# Designing a minibinder for a bacterial CPCC domain protein

The target is a bacterial cysteine-rich CPCC domain-containing protein, or possibly one domain of it. Its site spans strands, loops and a helical edge.

Target sequence: MPYMCPVCGFPDLYEPPRTEGCGGSYEICPCCGFQFGVTDDDLEISYEQWRQQWIEGGMVWWSPSRKPPPGWDPVEQLRNLSKGK

Starting 64-residue binder: SPHEILQALQDNADFVEPITFDEIVFFLIHEFAKMERNGEISKEELRKIMLSINLLIQRHHASN

Backbone model:
């Protein structure tokens, strides 16, 4: 079952960003570039800080090897974060 | 060994196209995580490996 990126709202992560007792997944969100277990744990950047940087940088698709889904709209994607509440 | 693989990637990073580099990194993240689950490397060794991968990604991304 796909999982939502808590940083940018991308809906199709392969693994949960974090699990109890195991920490971060080490997956890199292809949309925003956050690496769970590294960017947060080792680099000490919060989801909110990375999100703000990504937004201010123009909400650019991060991955060179995965393409954005057809019709990808990063503003609409960010609304997923509110829906996950 | 994980260290030898990472060193080879670091030594050759400037000659690898962004798409290919990203695919290699995705593969290595999966393989190294699997090695830790299988007990072949420790959680602490995995953490150090993943930090090294992240720093290498950032350097490669900035160069391309």
């Amino acid at each position: 079952m796909p999982y939502m990126c808590p940083v940018c709202g991308f809906p199709d992560l392969y693994e949960p960003p974090r699990t109890e007792g195991c920490g971060g997944s080490y997956e890199i969100c292809p949309c925003c570039g956050f690496q769970f277990g590294v960017t947060d744990d080792d680099l000490e950047i919060s989801y909110e800080q990375w999100r703000q940087q990504w937004i201010e940088g123009g909400m650019v698709w991060w991955s060179p090897s995965r393409k954005p889904p057809p019709g990808w709209d990063p503003v609409e994607q960010l609304r997923n974060l509110s829906k996950g509440k | 060994s994980p260290h030898e693989i990472l060193q080879a990637l670091q030594d050759n990073a400037d000659f690898v196209e962004p798409i290919t580099f990203d695919e290699i990194v995705f593969f290595l993240i999966h393989e190294f995580a699997k090695m830790e689950r299988n007990g072949e490397i420790s959680k602490e060794e995995l953490r150090k490996i993943m930090l090294s991968i992240n720093l290498l990604i950032q350097r490669h991304h900035a160069s391309n």

The target offers nonpolar surfaces at Tyr26, Ile28 and Val38, polar groups at Gln35 and Asp42, and a loop containing Trp62, Ser63, Pro64 and Ser65. The binder faces them with helices 2 and 3. All structures and outcomes here are computed predictions, untested by experiment.

Each variant mutates the reference, the best binder so far. Mutations carry forward only when their variant becomes the reference.

## Variant 1

Problem: What do His3Phe in helix 1 and Asn54Asp and His61Ala in helix 3 do?

Solution: Together they are computed to be strongly unfavorable, leaving no reliable pose. In the reference, Asn54 hydrogen-bonds to target Gln35 and His61 rests against target Trp62, while His3 has no stable partner. Either helix 3 mutation could be responsible.

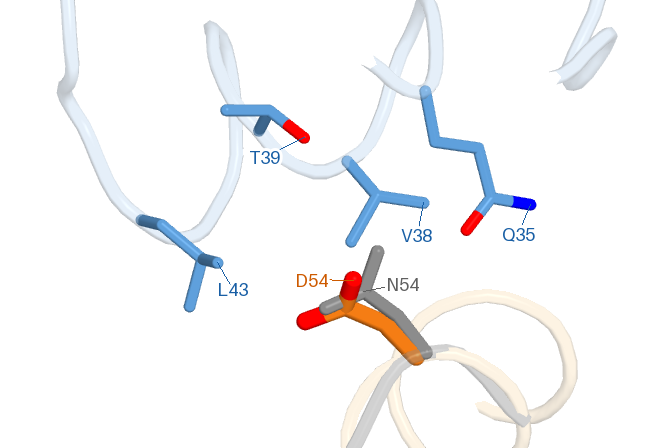
Asn54Asp overlaid on the reference pose, with the old side chain gray, the new orange, and target Gln35, Val38, Thr39 and Leu43 blue. Here and below, any dashes link polar atoms that lie close in one sampled model; only those that persist from model to model count as bonds in the text.

## Variant 2

Problem: How does Asp22Glu in helix 2 fare with Asn54Ile and His61Leu?

Solution: This set is computed to be highly unfavorable, and its placement is uncertain. Binder Asp22 normally hydrogen-bonds to target Ser63 and Ser65. Glutamate lengthens that side chain, while isoleucine and leucine remove polar groups from helix 3.

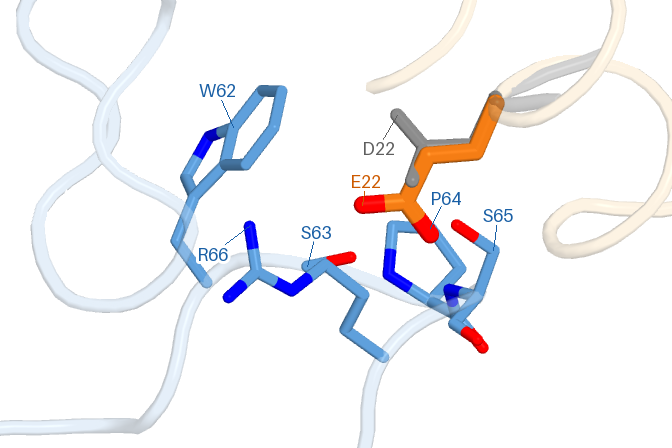
Asp22Glu overlaid on the reference pose beside target Trp62 through Arg66.

## Variant 3

Problem: What follows from Ile19Glu in helix 2?

Solution: The mutation is computed to be favorable and enters the reference. Like isoleucine, glutamate lies against target Pro64 and Ser65, and its polar tip may suit this loop. Binder Phe26 switches from target Tyr14 to Ile28, which binder Ile57 now also touches.

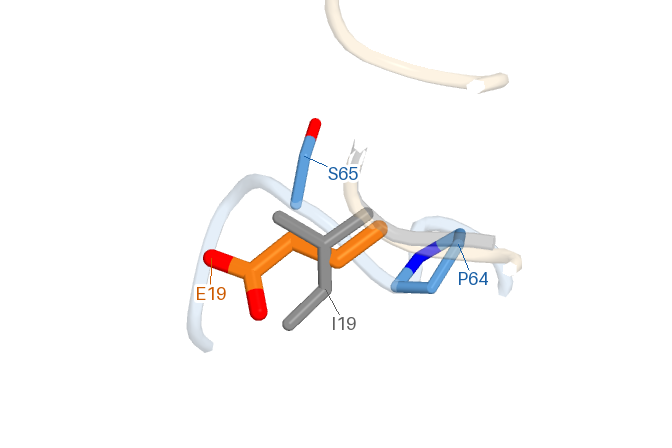
Ile19Glu beside target Pro64 and Ser65.

## Variant 4

Problem: What is the effect of Leu46Phe in helix 3?

Solution: It is computed to be unfavorable. Both side chains meet target Tyr26, but binder Asp22 loses its bond to the target's Ser65 backbone, and binder Glu23 leaves that serine. The larger ring may nudge the binder.

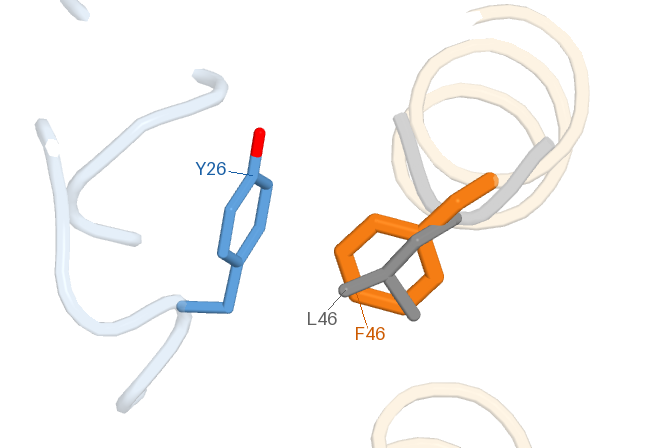
Leu46Phe beside target Tyr26.

## Variant 5

Problem: How do Arg47Val and Met50Gln in helix 3 fare?

Solution: The pair is computed to be very unfavorable, with no dependable pose. Valine cannot reproduce arginine's salt bridge to target Asp42, and glutamine brings polarity where methionine covers target Tyr26.

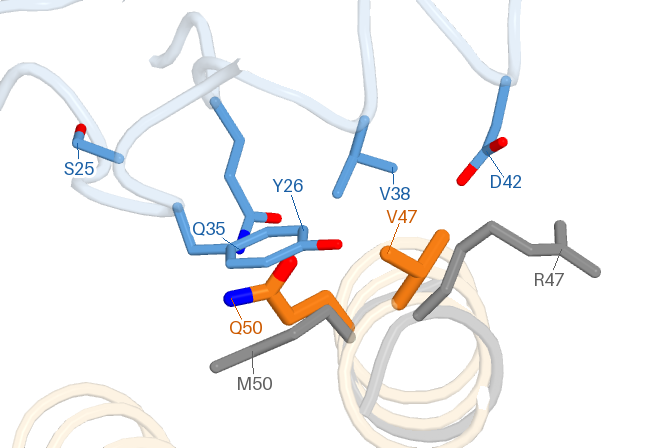
Arg47Val and Met50Gln overlaid on the reference pose near target Tyr26 and Asp42.

## Variant 6

Problem: What happens when Val25Leu in helix 2 accompanies Asn54Tyr?

Solution: A strongly unfavorable effect is computed. Binder position 25 loses its glancing contact with target Ile28. Tyrosine touches target Val38 and Leu43 but gives up the Gln35 hydrogen bond, and contacts with target Ser65 also thin out.

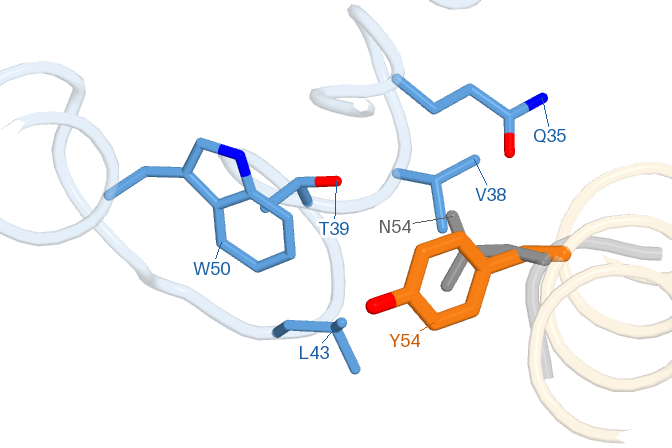
Asn54Tyr near target Gln35, Val38 and Leu43.

## Variant 7

Problem: What does Phe26Ala in helix 2 do?

Solution: It is computed to be roughly neutral, so the reference stays. The ring's contact with target Ile28 disappears, as do binder Ile57's contact there and binder Asp22's bond to the target backbone. These appear dispensable here.

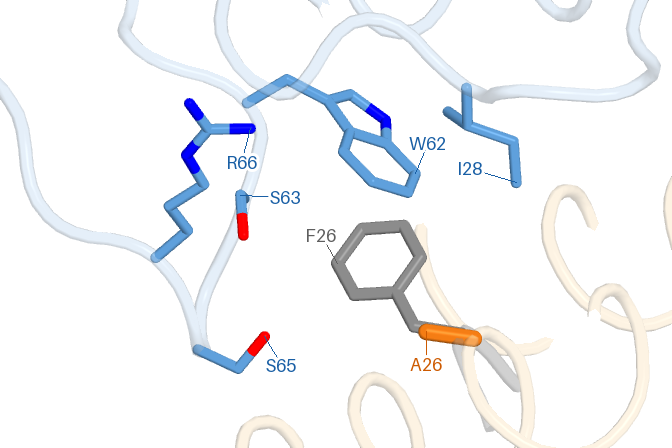
Phe26Ala near target Ile28, Trp62 and Arg66.

## Variant 8

Problem: How does helix 2 respond to Asp22Leu and Glu23Thr?

Solution: The variant is computed to be highly unfavorable and cannot be placed reliably. Both original residues touch target Ser65. Leucine's side chain cannot hydrogen-bond to the loop's serines, a plausible cause, though threonine may contribute.

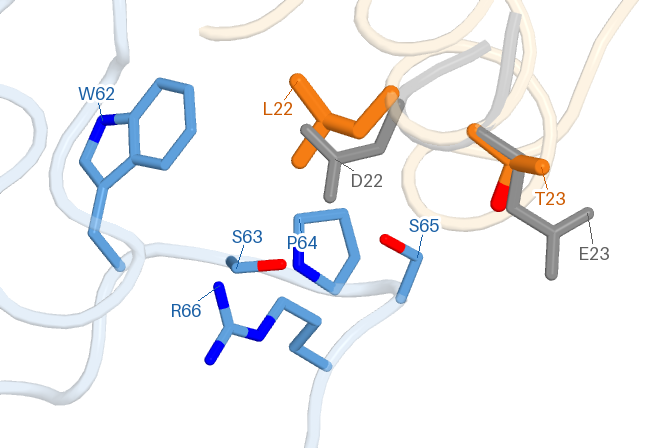
Asp22Leu and Glu23Thr overlaid on the reference pose near target Ser63 and Ser65.

## Variant 9

Problem: What comes of Glu19Thr with Phe26Lys?

Solution: These are computed to be very unfavorable together. The binder shifts, with position 19 leaving target Pro64 and Ser65, and position 26 leaving target Ile28. Since alanine is tolerated at 26, losing the ring alone seems an insufficient explanation.

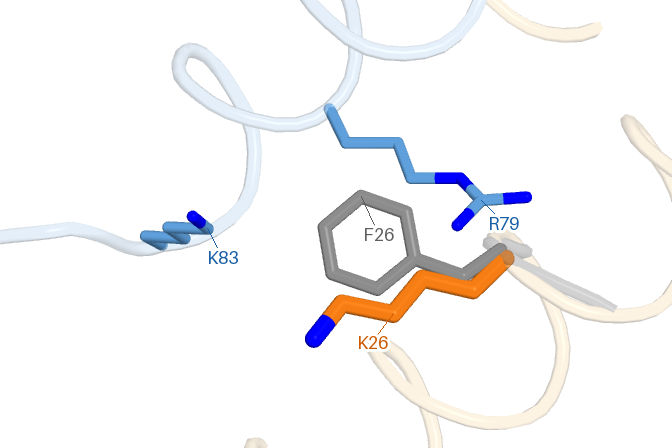
Phe26Lys, with the reference overlaid on the variant's pose, near target Arg79 and Lys83.

## Variant 10

Problem: What do Leu46Trp and Met50Tyr do?

Solution: Their joint effect is computed to be strongly unfavorable, and no trustworthy pose emerges. Leucine and methionine share target Tyr26, where two bulky rings may not fit.

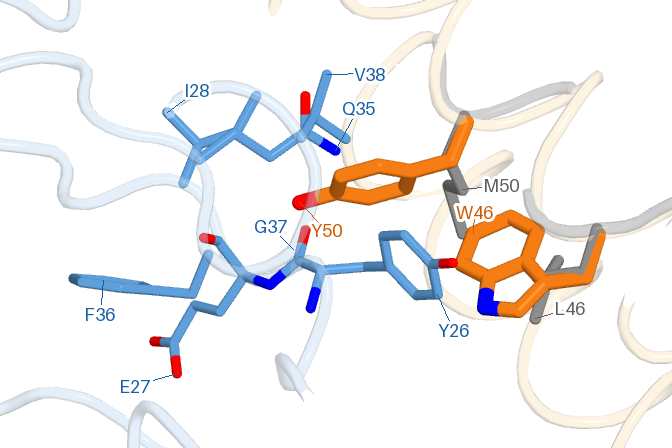
Leu46Trp and Met50Tyr overlaid on the reference pose near target Tyr26, Ile28 and Val38.

## Variant 11

Problem: How does Asn54Trp fare alone?

Solution: It is computed to be unfavorable. Tryptophan keeps target Val38 and reaches Leu43, but hydrogen bonds to target Gln35 and the Trp62 and Ser65 backbones disappear from the interface. Extra nonpolar contact apparently cannot replace asparagine's compact polar fit.

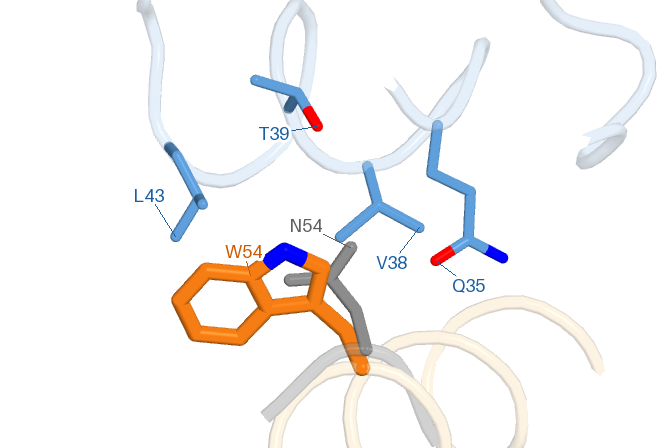
Asn54Trp near target Gln35, Val38 and Leu43.

## Variant 12

Problem: What results from Glu17Ser, in a binder loop, with His61Arg?

Solution: Computed to be favorable, this pair joins the reference. Position 17 has no lasting target contact either way. Arginine, like histidine, lies against target Trp62 and bonds to its backbone, while binder Ile57 leaves target Ile28. The contacts do not explain the gain.

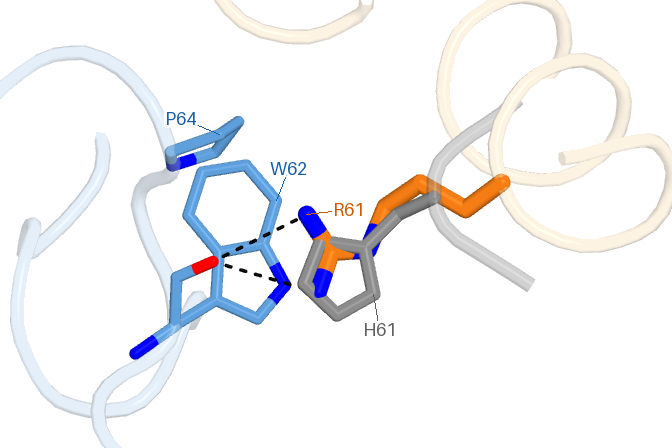
His61Arg beside target Trp62 and Pro64.

## Variant 13

Problem: How do Asp22Asn, Leu46Phe and Arg61Val combine?

Solution: The trio is computed to be highly unfavorable, with no reliable pose. Asparagine removes the charge facing target Ser63 and Ser65, and valine's side chain cannot bond to target Trp62. Leu46Phe, beside target Tyr26, is already unfavorable alone.

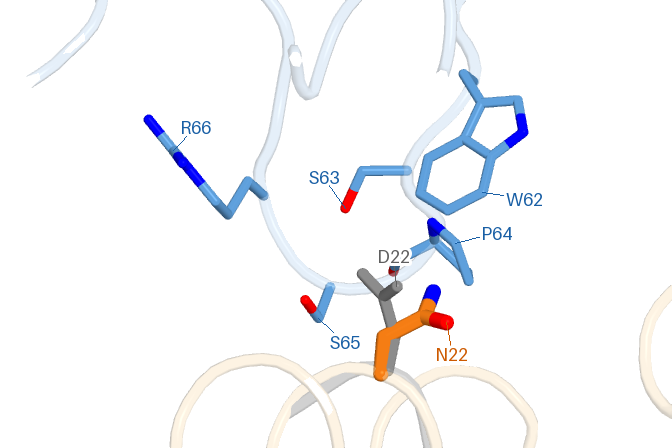
Asp22Asn overlaid on the reference pose near target Ser63 and Ser65.

## Variant 14

Problem: What happens with Asp22Glu and Asn54Phe?

Solution: The computed effect is unfavorable. Glutamate retains hydrogen bonds to target Ser63 and Ser65, though not to the backbone. Phenylalanine trades the bond to target Gln35 for contact with Leu43, as the other rings do, which may explain the cost.

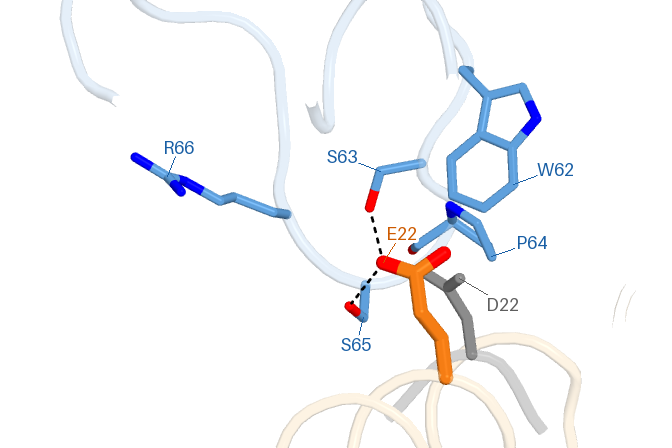
Asp22Glu beside target Ser63, Pro64 and Ser65.

## Variant 15

Problem: What do Glu19Val and Ala33Lys in helix 2 do alongside Ile57Thr in helix 3?

Solution: This variant is computed to be favorable and becomes the reference. Where alanine has no stable partner, lysine forms a salt bridge with target Glu15, bonds to the target's Ser25 backbone and lies against its Tyr26. Valine keeps target Pro64 and Ser65, and threonine keeps target Trp62. Lysine's reach and charge plausibly help, but its contribution is not isolated.

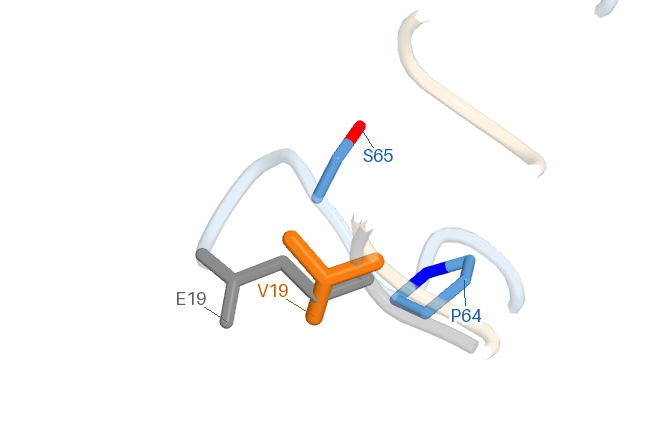
Glu19Val beside target Pro64 and Ser65.

## Variant 16

Problem: How does Lys33Ser fare with Asn54Tyr?

Solution: The combination is computed to be unfavorable. Short, neutral serine loses lysine's contacts with target Glu15, Ser25 and Tyr26. Tyrosine again gains target Leu43 and forfeits the Gln35 bond. Either loss could matter.

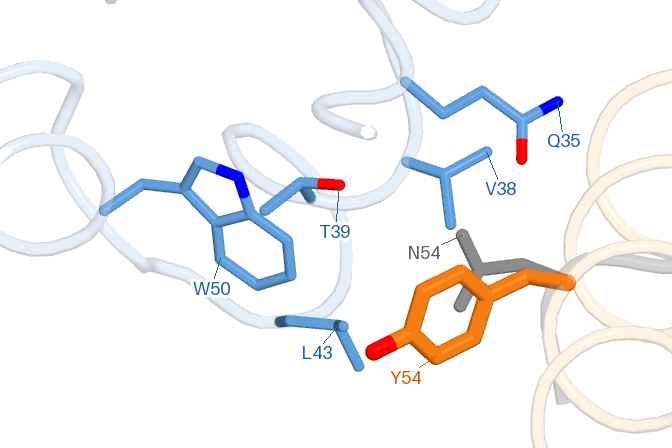
Asn54Tyr near target Gln35, Val38 and Leu43.

## Variant 17

Problem: What follows from Leu46Pro, Leu51Lys and Gln58Asn in helix 3?

Solution: They are computed to be strongly unfavorable. Proline only grazes target Tyr26 and may distort the helix. Lysine, like leucine, touches target Asp42 without a salt bridge, and position 58 loses a faint contact with target Leu43.

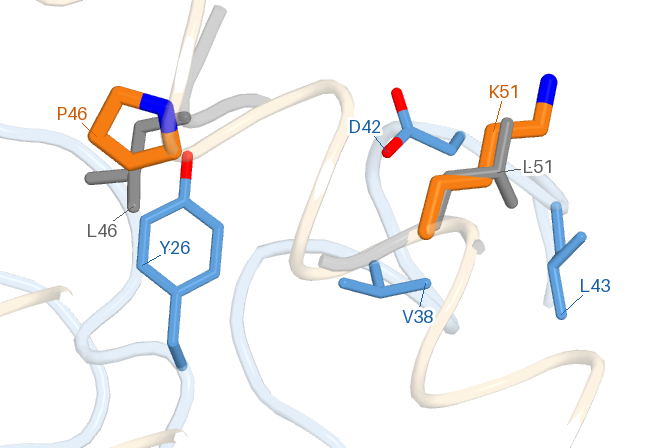
Leu46Pro and Leu51Lys near target Tyr26 and Asp42.

## Variant 18

Problem: What is the effect of Thr57Glu and Arg61Glu?

Solution: This pair is computed to be unfavorable. Binder Glu57 still touches target Trp62. Binder Glu61 hydrogen-bonds to that tryptophan but lacks arginine's packing and backbone bond. Two acids one helical turn apart may also repel each other.

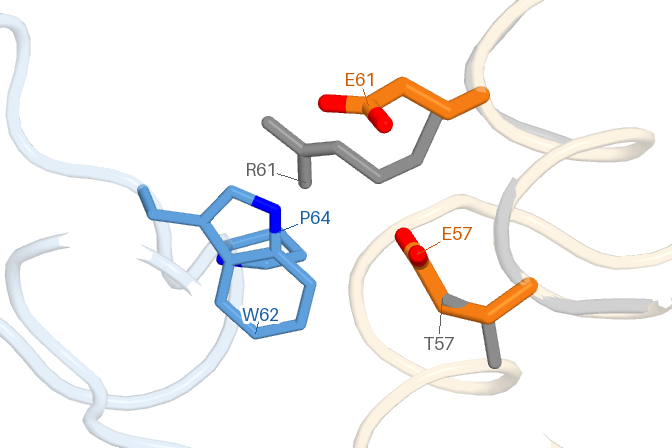
Thr57Glu and Arg61Glu beside target Trp62 and Pro64.

## What this target wants from a binder

The best design is variant 15, computed to be far more favorable than the start. Its confidently predicted complex carries Glu17Ser, Ile19Val, Ala33Lys, Ile57Thr and His61Arg.

Final binder: SPHEILQALQDNADFVSPVTFDEIVFFLIHEFKKMERNGEISKEELRKIMLSINLLTQRHRASN

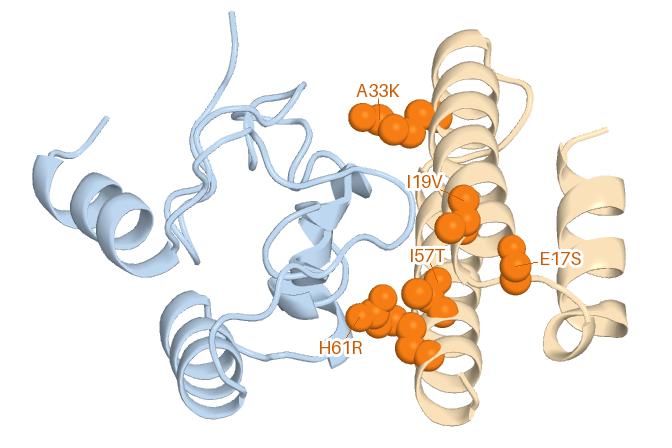
The final complex, with the target pale blue, the binder pale orange, and side chains that differ from the start as orange spheres.

On binder helix 2, the predictions favor aspartate at 22 for target Ser63 and Ser65, and a long cationic residue at 33 for target Glu15. Position 19 accepts glutamate or valine, and position 26 can do without its ring. Binder Ile29, Leu46 and Met50 give target Tyr26 a nonpolar, nonaromatic cover.

On helix 3, they favor arginine at 47 for target Asp42, a compact amide at 54 for target Gln35, and threonine or isoleucine at 57 with arginine at 61 for target Trp62.

They disfavor aromatic rings at binder positions 46 and 54, proline at 46, loss of the acid at 22, and paired acids at 57 and 61. Among these cautions, only the rings are supported by single mutations; the rest are inferred from combinations.